# Designing a binder for the bacterial ribonuclease P protein component

Target sequence: MIHVGERVRYFFRKENRVKRRADFLDAYAHGKSYRRRGVHVFIRERESPDLPTRLGITVTRKVGRAVVRNRLKRVVREVFRLALPRLKSGFTVIVNVGPAATQMTFHELQAELHSVWTQARIWKDDDSAEN

Starting binder: ESENFEEYLENINEESLKKLVKILKGLPKEEAIRILENAGEIYSWDSDDKKILELFREAIEEFKKRQ

All structures and outcomes here are computer predictions, not laboratory measurements.

## Step 1

Would E10Q/L24M/N38E/A39K make the binder better?

Result: Probably not; it looks far worse.

No reliable pose emerges. In the starting binder, E10 forms a salt bridge with target K73, which glutamine cannot keep, and N38 hydrogen-bonds to the backbone of target Y28. Binder L24 and A39 only graze the target. No single swap can be blamed.

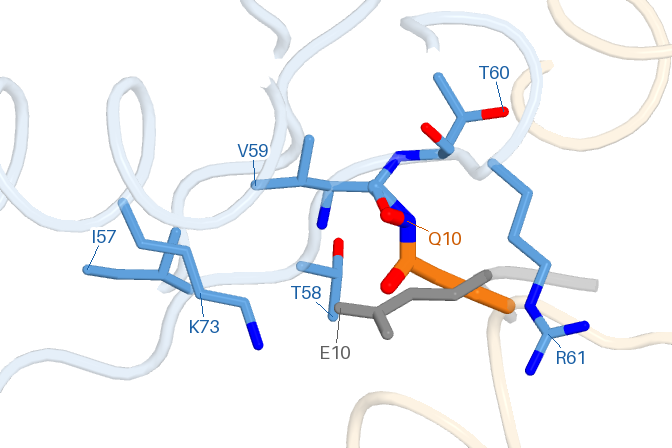
E10Q near target T58, V59, R61 and K73, with the old side chain gray, the new one orange and target residues blue. Throughout, dashed lines are the polar contacts of just the one model drawn; the discussion ignores those that don't recur across predictions.

## Step 2

What's the predicted binding outcome of E1D/E6V/D46S?

Result: An improvement, and this becomes the running best.

The binder's D1 brushes target K19–R21, and its neighbor S2 gains packing on target R20 and F24. In helix 1, V6 loses the glutamate's contact with target T58 but keeps F24, whose ring may suit a nonpolar partner. Binder S46 still rests on target K62 and P99, without the aspartate's hydrogen bonds. The swaps share the credit.

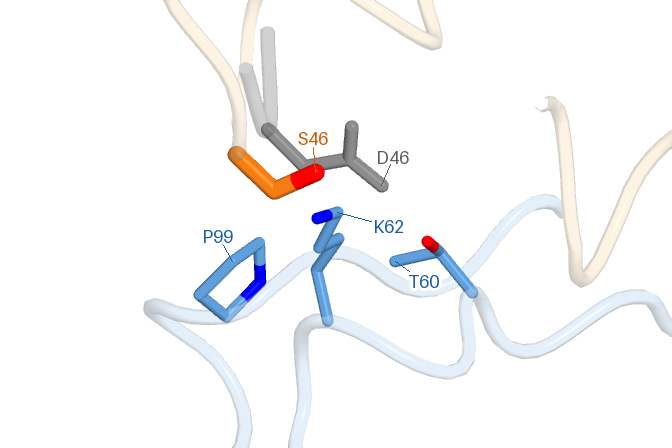
D46S beside target T60, K62 and P99.

## Step 3

Is binding expected to be preserved in the D1L/S2T/I35L variant?

Result: No, it's greatly reduced.

The binder cannot be placed with confidence. Its S2 had hydrogen-bonded to the backbone of target K19, and I35 had nestled against target L25, Y28 and A29. Altered branching could spoil either fit, while D1L removes an acid near a basic patch.

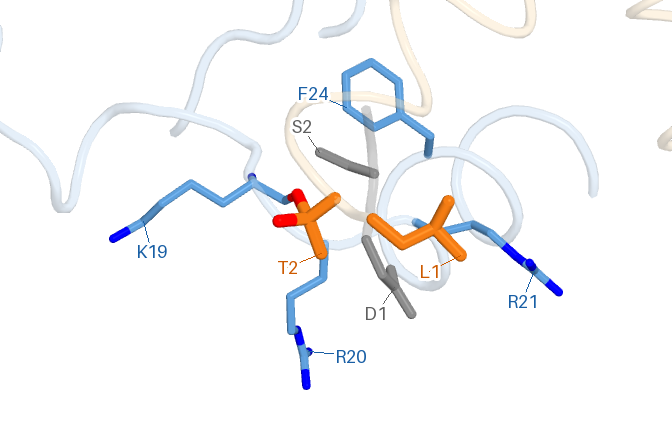
S2T and D1L near target K19, R20, R21 and F24.

## Step 4

Does F5L/L9I/S46D damage the interface?

Result: Yes, binding likely suffers badly.

Binder L5 keeps the phenylalanine's partners, I9 trades target Y28 for T58, and D46 only skims target K62 and P99. Elsewhere, binder I42 loses target Y28 and H40, and S2 loses its backbone bond to target K19. Looser packing around Y28 may contribute.

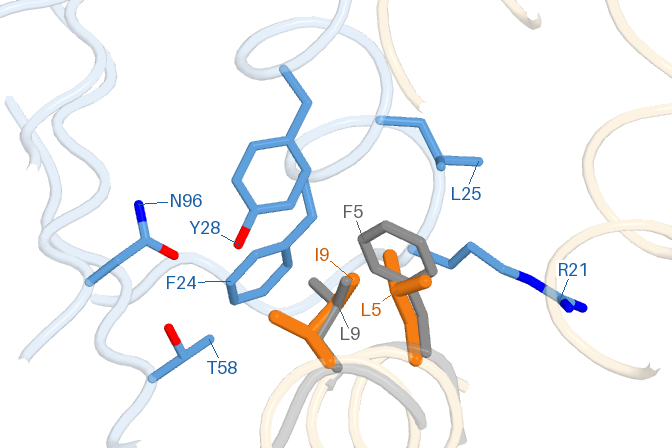
F5L and L9I near target R21, F24, L25, Y28 and T58.

## Step 5

Is V6H/E10S/S47E predicted to be affinity-enhancing, affinity-reducing or neutral?

Result: Strongly affinity-reducing.

Binder S10 retains hydrogen bonds to the backbone of target V59 and R61, but gives up the K73 salt bridge and packing on T58 and V59, plausibly a costly loss. Binder H6 still meets target F24, and E47 stays peripheral.

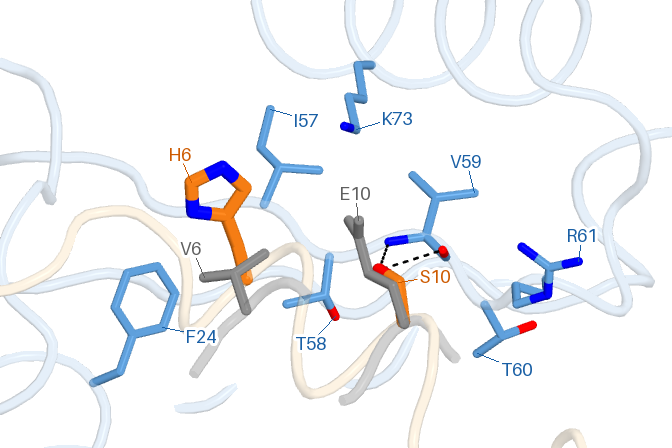
E10S and V6H near target F24, T58, V59, R61 and K73.

## Step 6

Predicted gain, loss or no change from F5Y/E10N/I23L/E41K?

Result: A large loss.

Binder Y5 and L23 keep their predecessors' contacts. However, N10 lacks the salt bridge to target K73, and K41 abandons the one to target R35. Shedding acids probably suits this basic surface poorly.

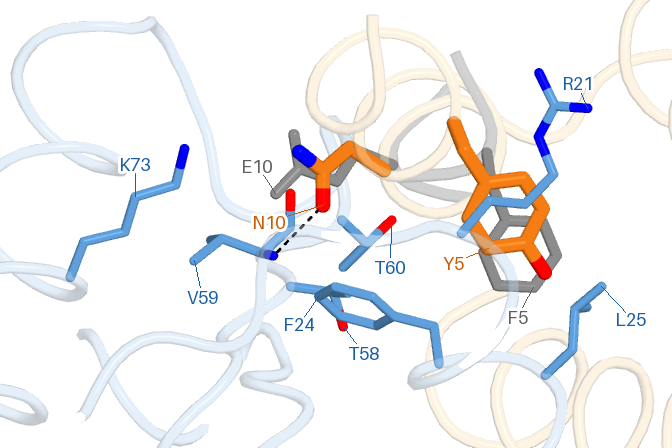
E10N and F5Y near target R21, F24, L25, T58, V59 and K73.

## Step 7

Would N11D/I23Q/S46Q make the binder better?

Result: Probably not; it looks unchanged, so the step 2 design stays.

Binder D11 adds a salt bridge to target R61, and Q46 hydrogen-bonds to target T60 while leaving K62. Binder Q23 largely loses the packing on target R21. These effects may cancel, or each may matter little.

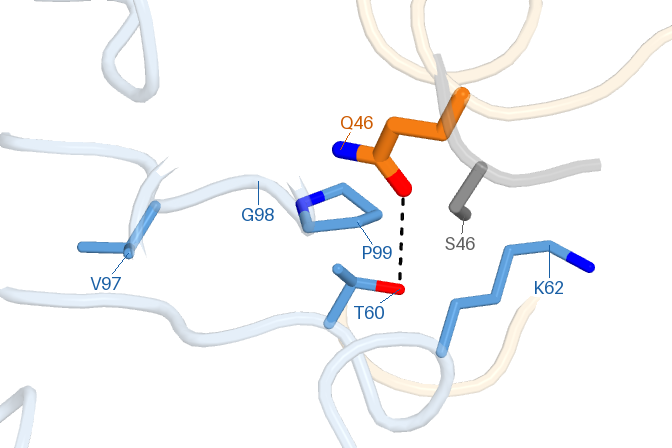
S46Q beside target T60, K62 and P99.

## Step 8

What's the predicted binding outcome of I23Q/E31S/N38L?

Result: A steep reduction.

The pose becomes uncertain. I23Q was tolerated in step 7, so suspicion falls on the helix 3 swaps. Serine may be too short to replace E31's hydrogen bond to target H30, and leucine's side chain cannot make N38's bond to the backbone of target Y28.

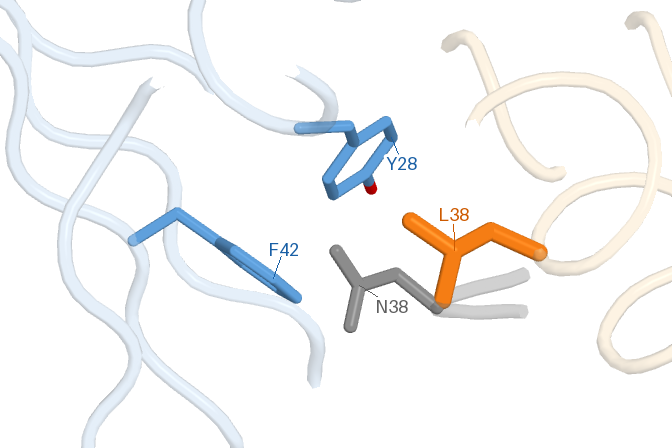
N38L beside target Y28 and F42.

## Step 9

Is binding expected to survive F5W/L9Q/N11G/I42R?

Result: No, it's sharply reduced.

No trustworthy complex forms. Binder I42 had sat among target Y28, H40, F42 and N96, a largely aromatic patch that probably disfavors arginine. The other swaps enlarge a ring facing target F24, put a polar group by target Y28 and remove the side chain touching target R61.

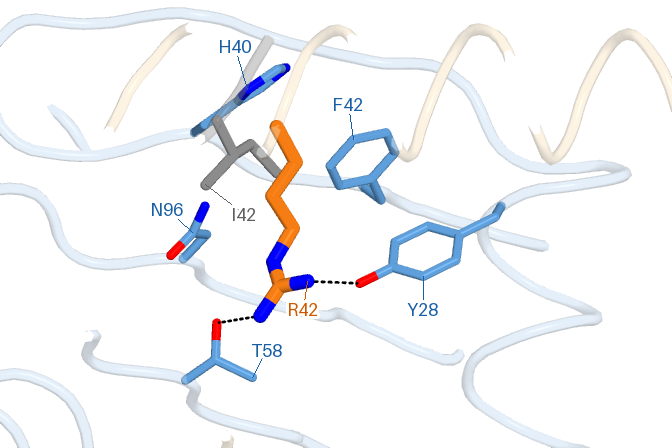
I42R among target Y28, H40, F42 and N96.

## Step 10

Does S2A/L9I/W45M/S46N harm the interface?

Result: Yes, binding likely suffers greatly.

Binder A2 loses the hydrogen bonds to target K19. The tryptophan had covered target V39, H40 and N96–G98, whereas M45 reaches only G38 and V39. Binder I42 also loses target H40. Although I9 adds target T58 and N46 adds target T60, thinner packing around H40 may outweigh them.

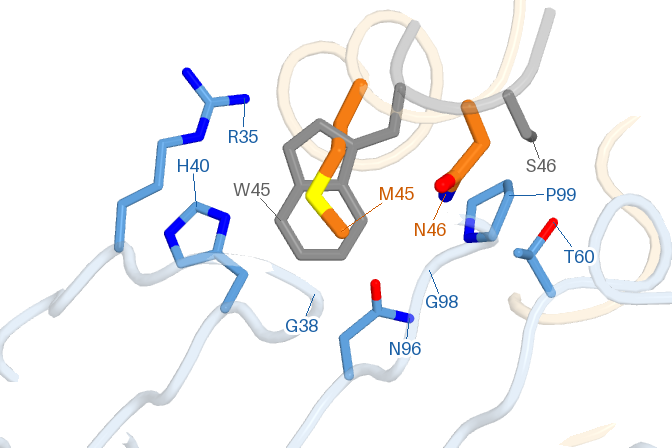
W45M and S46N near target G38, H40, T60, N96, G98 and P99.

## Step 11

Is S2A/L9A/E31Q/R34V predicted to enhance affinity, reduce it or be neutral?

Result: It reduces affinity considerably.

There is no dependable pose to inspect. Alanine may leave a gap where binder L9 met target Y28. The remaining swaps alter side chains facing target K19, H30 and A29, so the cause stays open.

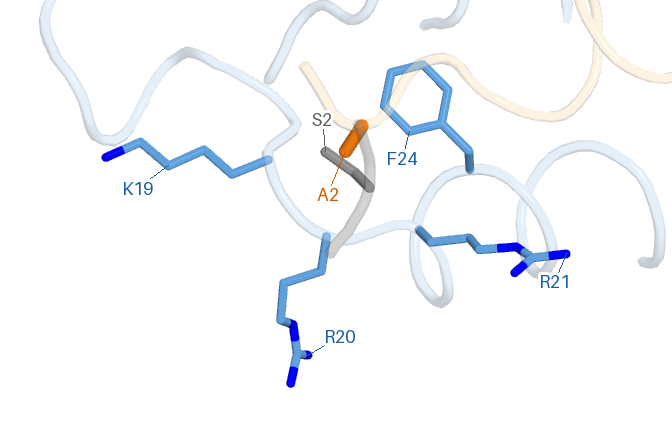
S2A near target K19, R20, R21 and F24.

## Step 12

Predicted gain, loss or no change from L9R/E41N/S47T?

Result: A heavy loss.

The binder shifts. Its R9, replacing the leucine on target Y28, lands near the like charges of target R69 and K73. Binder N41 forfeits the salt bridge to target R35, while T47 packs on target K62. Lost nonpolar packing and poorer charge matching are plausible causes.

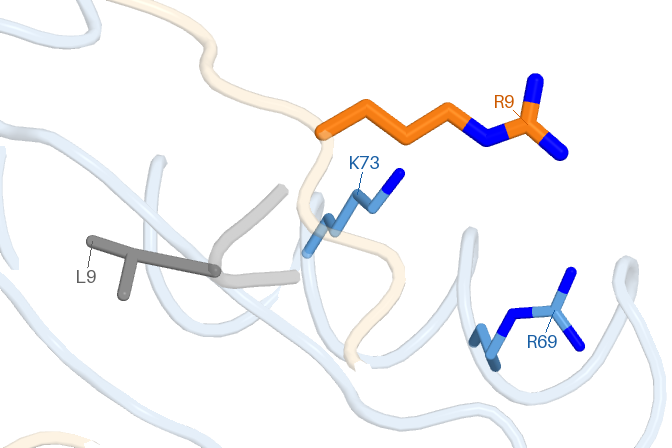
L9R near target R69 and K73, with the old binder laid onto the new pose.

## Step 13

Would S2P/E10Q/E31A/W45Y improve the binder?

Result: Probably not; it looks worse.

Binder P2, lacking a backbone NH, no longer hydrogen-bonds to target K19. Q10 loses the salt bridge to target K73, and A31 the hydrogen bond to target H30. Binder Y45 leaves the patch around target H40 for R35 and R36. Any of these could contribute.

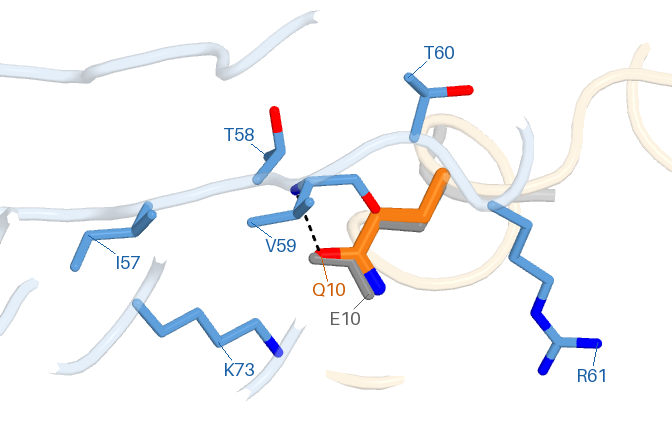
E10Q near target T58, V59, R61 and K73.

## Step 14

What's the predicted binding outcome of S2A/R34K/A39L/W45M?

Result: An improvement, which replaces the step 2 design as the running best.

Binder L39 packs on target Y28, which alanine hardly reached, and K34 keeps target A29. Here A2 retains the backbone bond to target K19, and M45 covers target V39, H40, N96 and G98. S2A and W45M also appeared in step 10, so their effect seems to depend on context. Fuller packing on Y28 is a plausible, unisolated explanation.

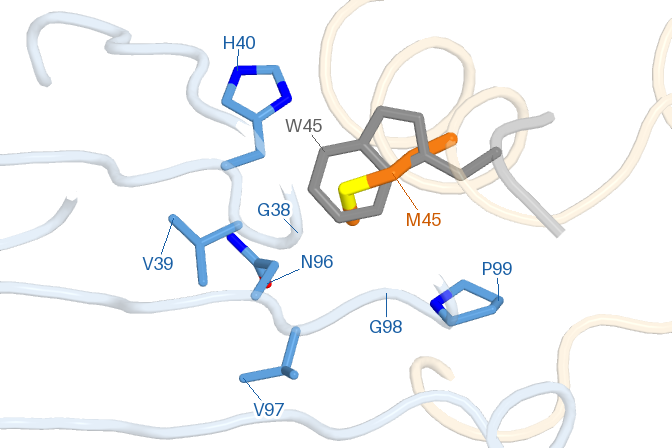
W45M near target V39, H40, N96 and G98.

## Step 15

Is binding expected to be preserved in the D1Y/N11Y/I23D variant?

Result: No, it's reduced.

Binder D23 adds a salt bridge to target R21, Y11 keeps the contact with target R61, and Y1 remains marginal. The contacts do not explain the decline.

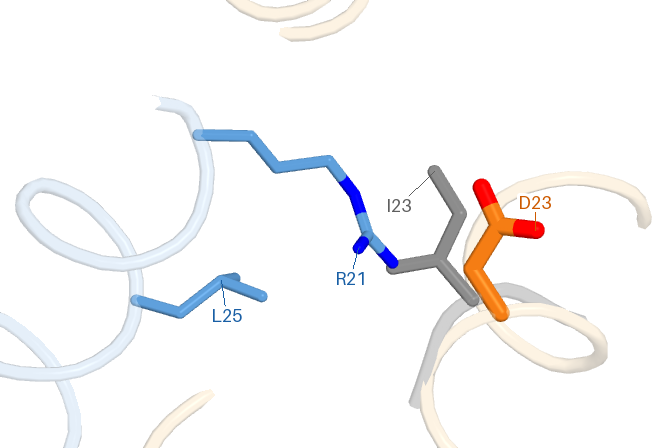
I23D beside target R21 and L25.

## Step 16

Does A2W/V6L/I42N/S47W damage the interface?

Result: Yes, binding likely suffers severely.

Binder W2 spreads onto target V18 and R21 but loses the backbone bond to K19. L6 stays on target F24, and W47 packs on target T60 and K62. Binder N42 replaces packing on target Y28, H40 and F42 with hydrogen bonds to Y28 and H40, while L9 also leaves Y28. Polar bonds may be a poor substitute for that nonpolar cover.

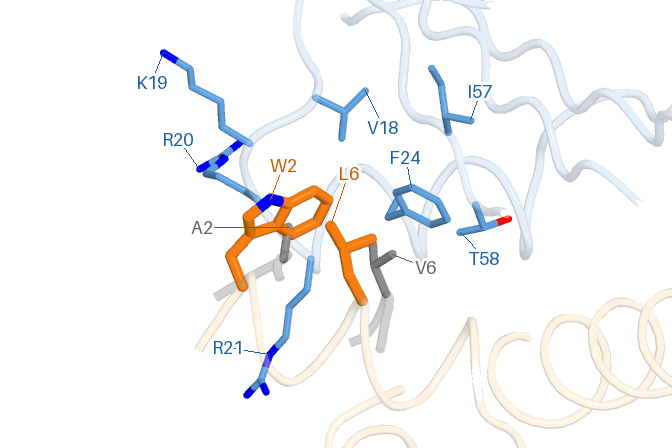
A2W and V6L near target V18, K19, R20, R21 and F24.

## The best design

The step 14 design is predicted to bind far better than the start, with a confidently modelled interface. It carries E1D/S2A/E6V/R34K/A39L/W45M/D46S.

Final binder: DAENFVEYLENINEESLKKLVKILKGLPKEEAIKILENLGEIYSMSSDDKKILELFREAIEEFKKRQ

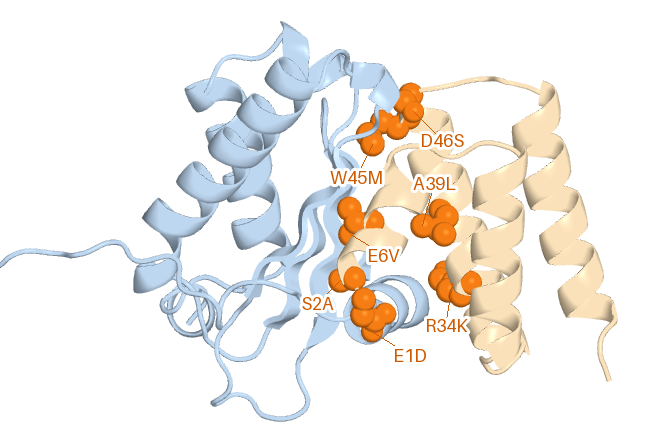
The final complex, with the target pale blue, the binder pale orange and side chains that differ from the start as orange spheres.

## What this target wants

Every step combines swaps, so these preferences are inferences. The predictions favor nonpolar packing around target F24, L25, Y28 and F42, supplied by binder F5, V6, L9, I35, L39 and I42. Methionine or tryptophan at binder position 45 can cover the patch around target H40.

They also favor well-placed polar partners: binder E10 for target K73, E31 for target H30, N38 for the backbone of target Y28, and probably E41 near target R35. Alanine or serine at binder position 2 can hold the backbone bond to target K19.

The predictions disfavor variants that remove those acids, put polar or charged side chains at binder positions 9 or 42, or place proline or tryptophan at position 2. Extra salt bridges from binder positions 11 and 23 bring no predicted gain in the combinations tried.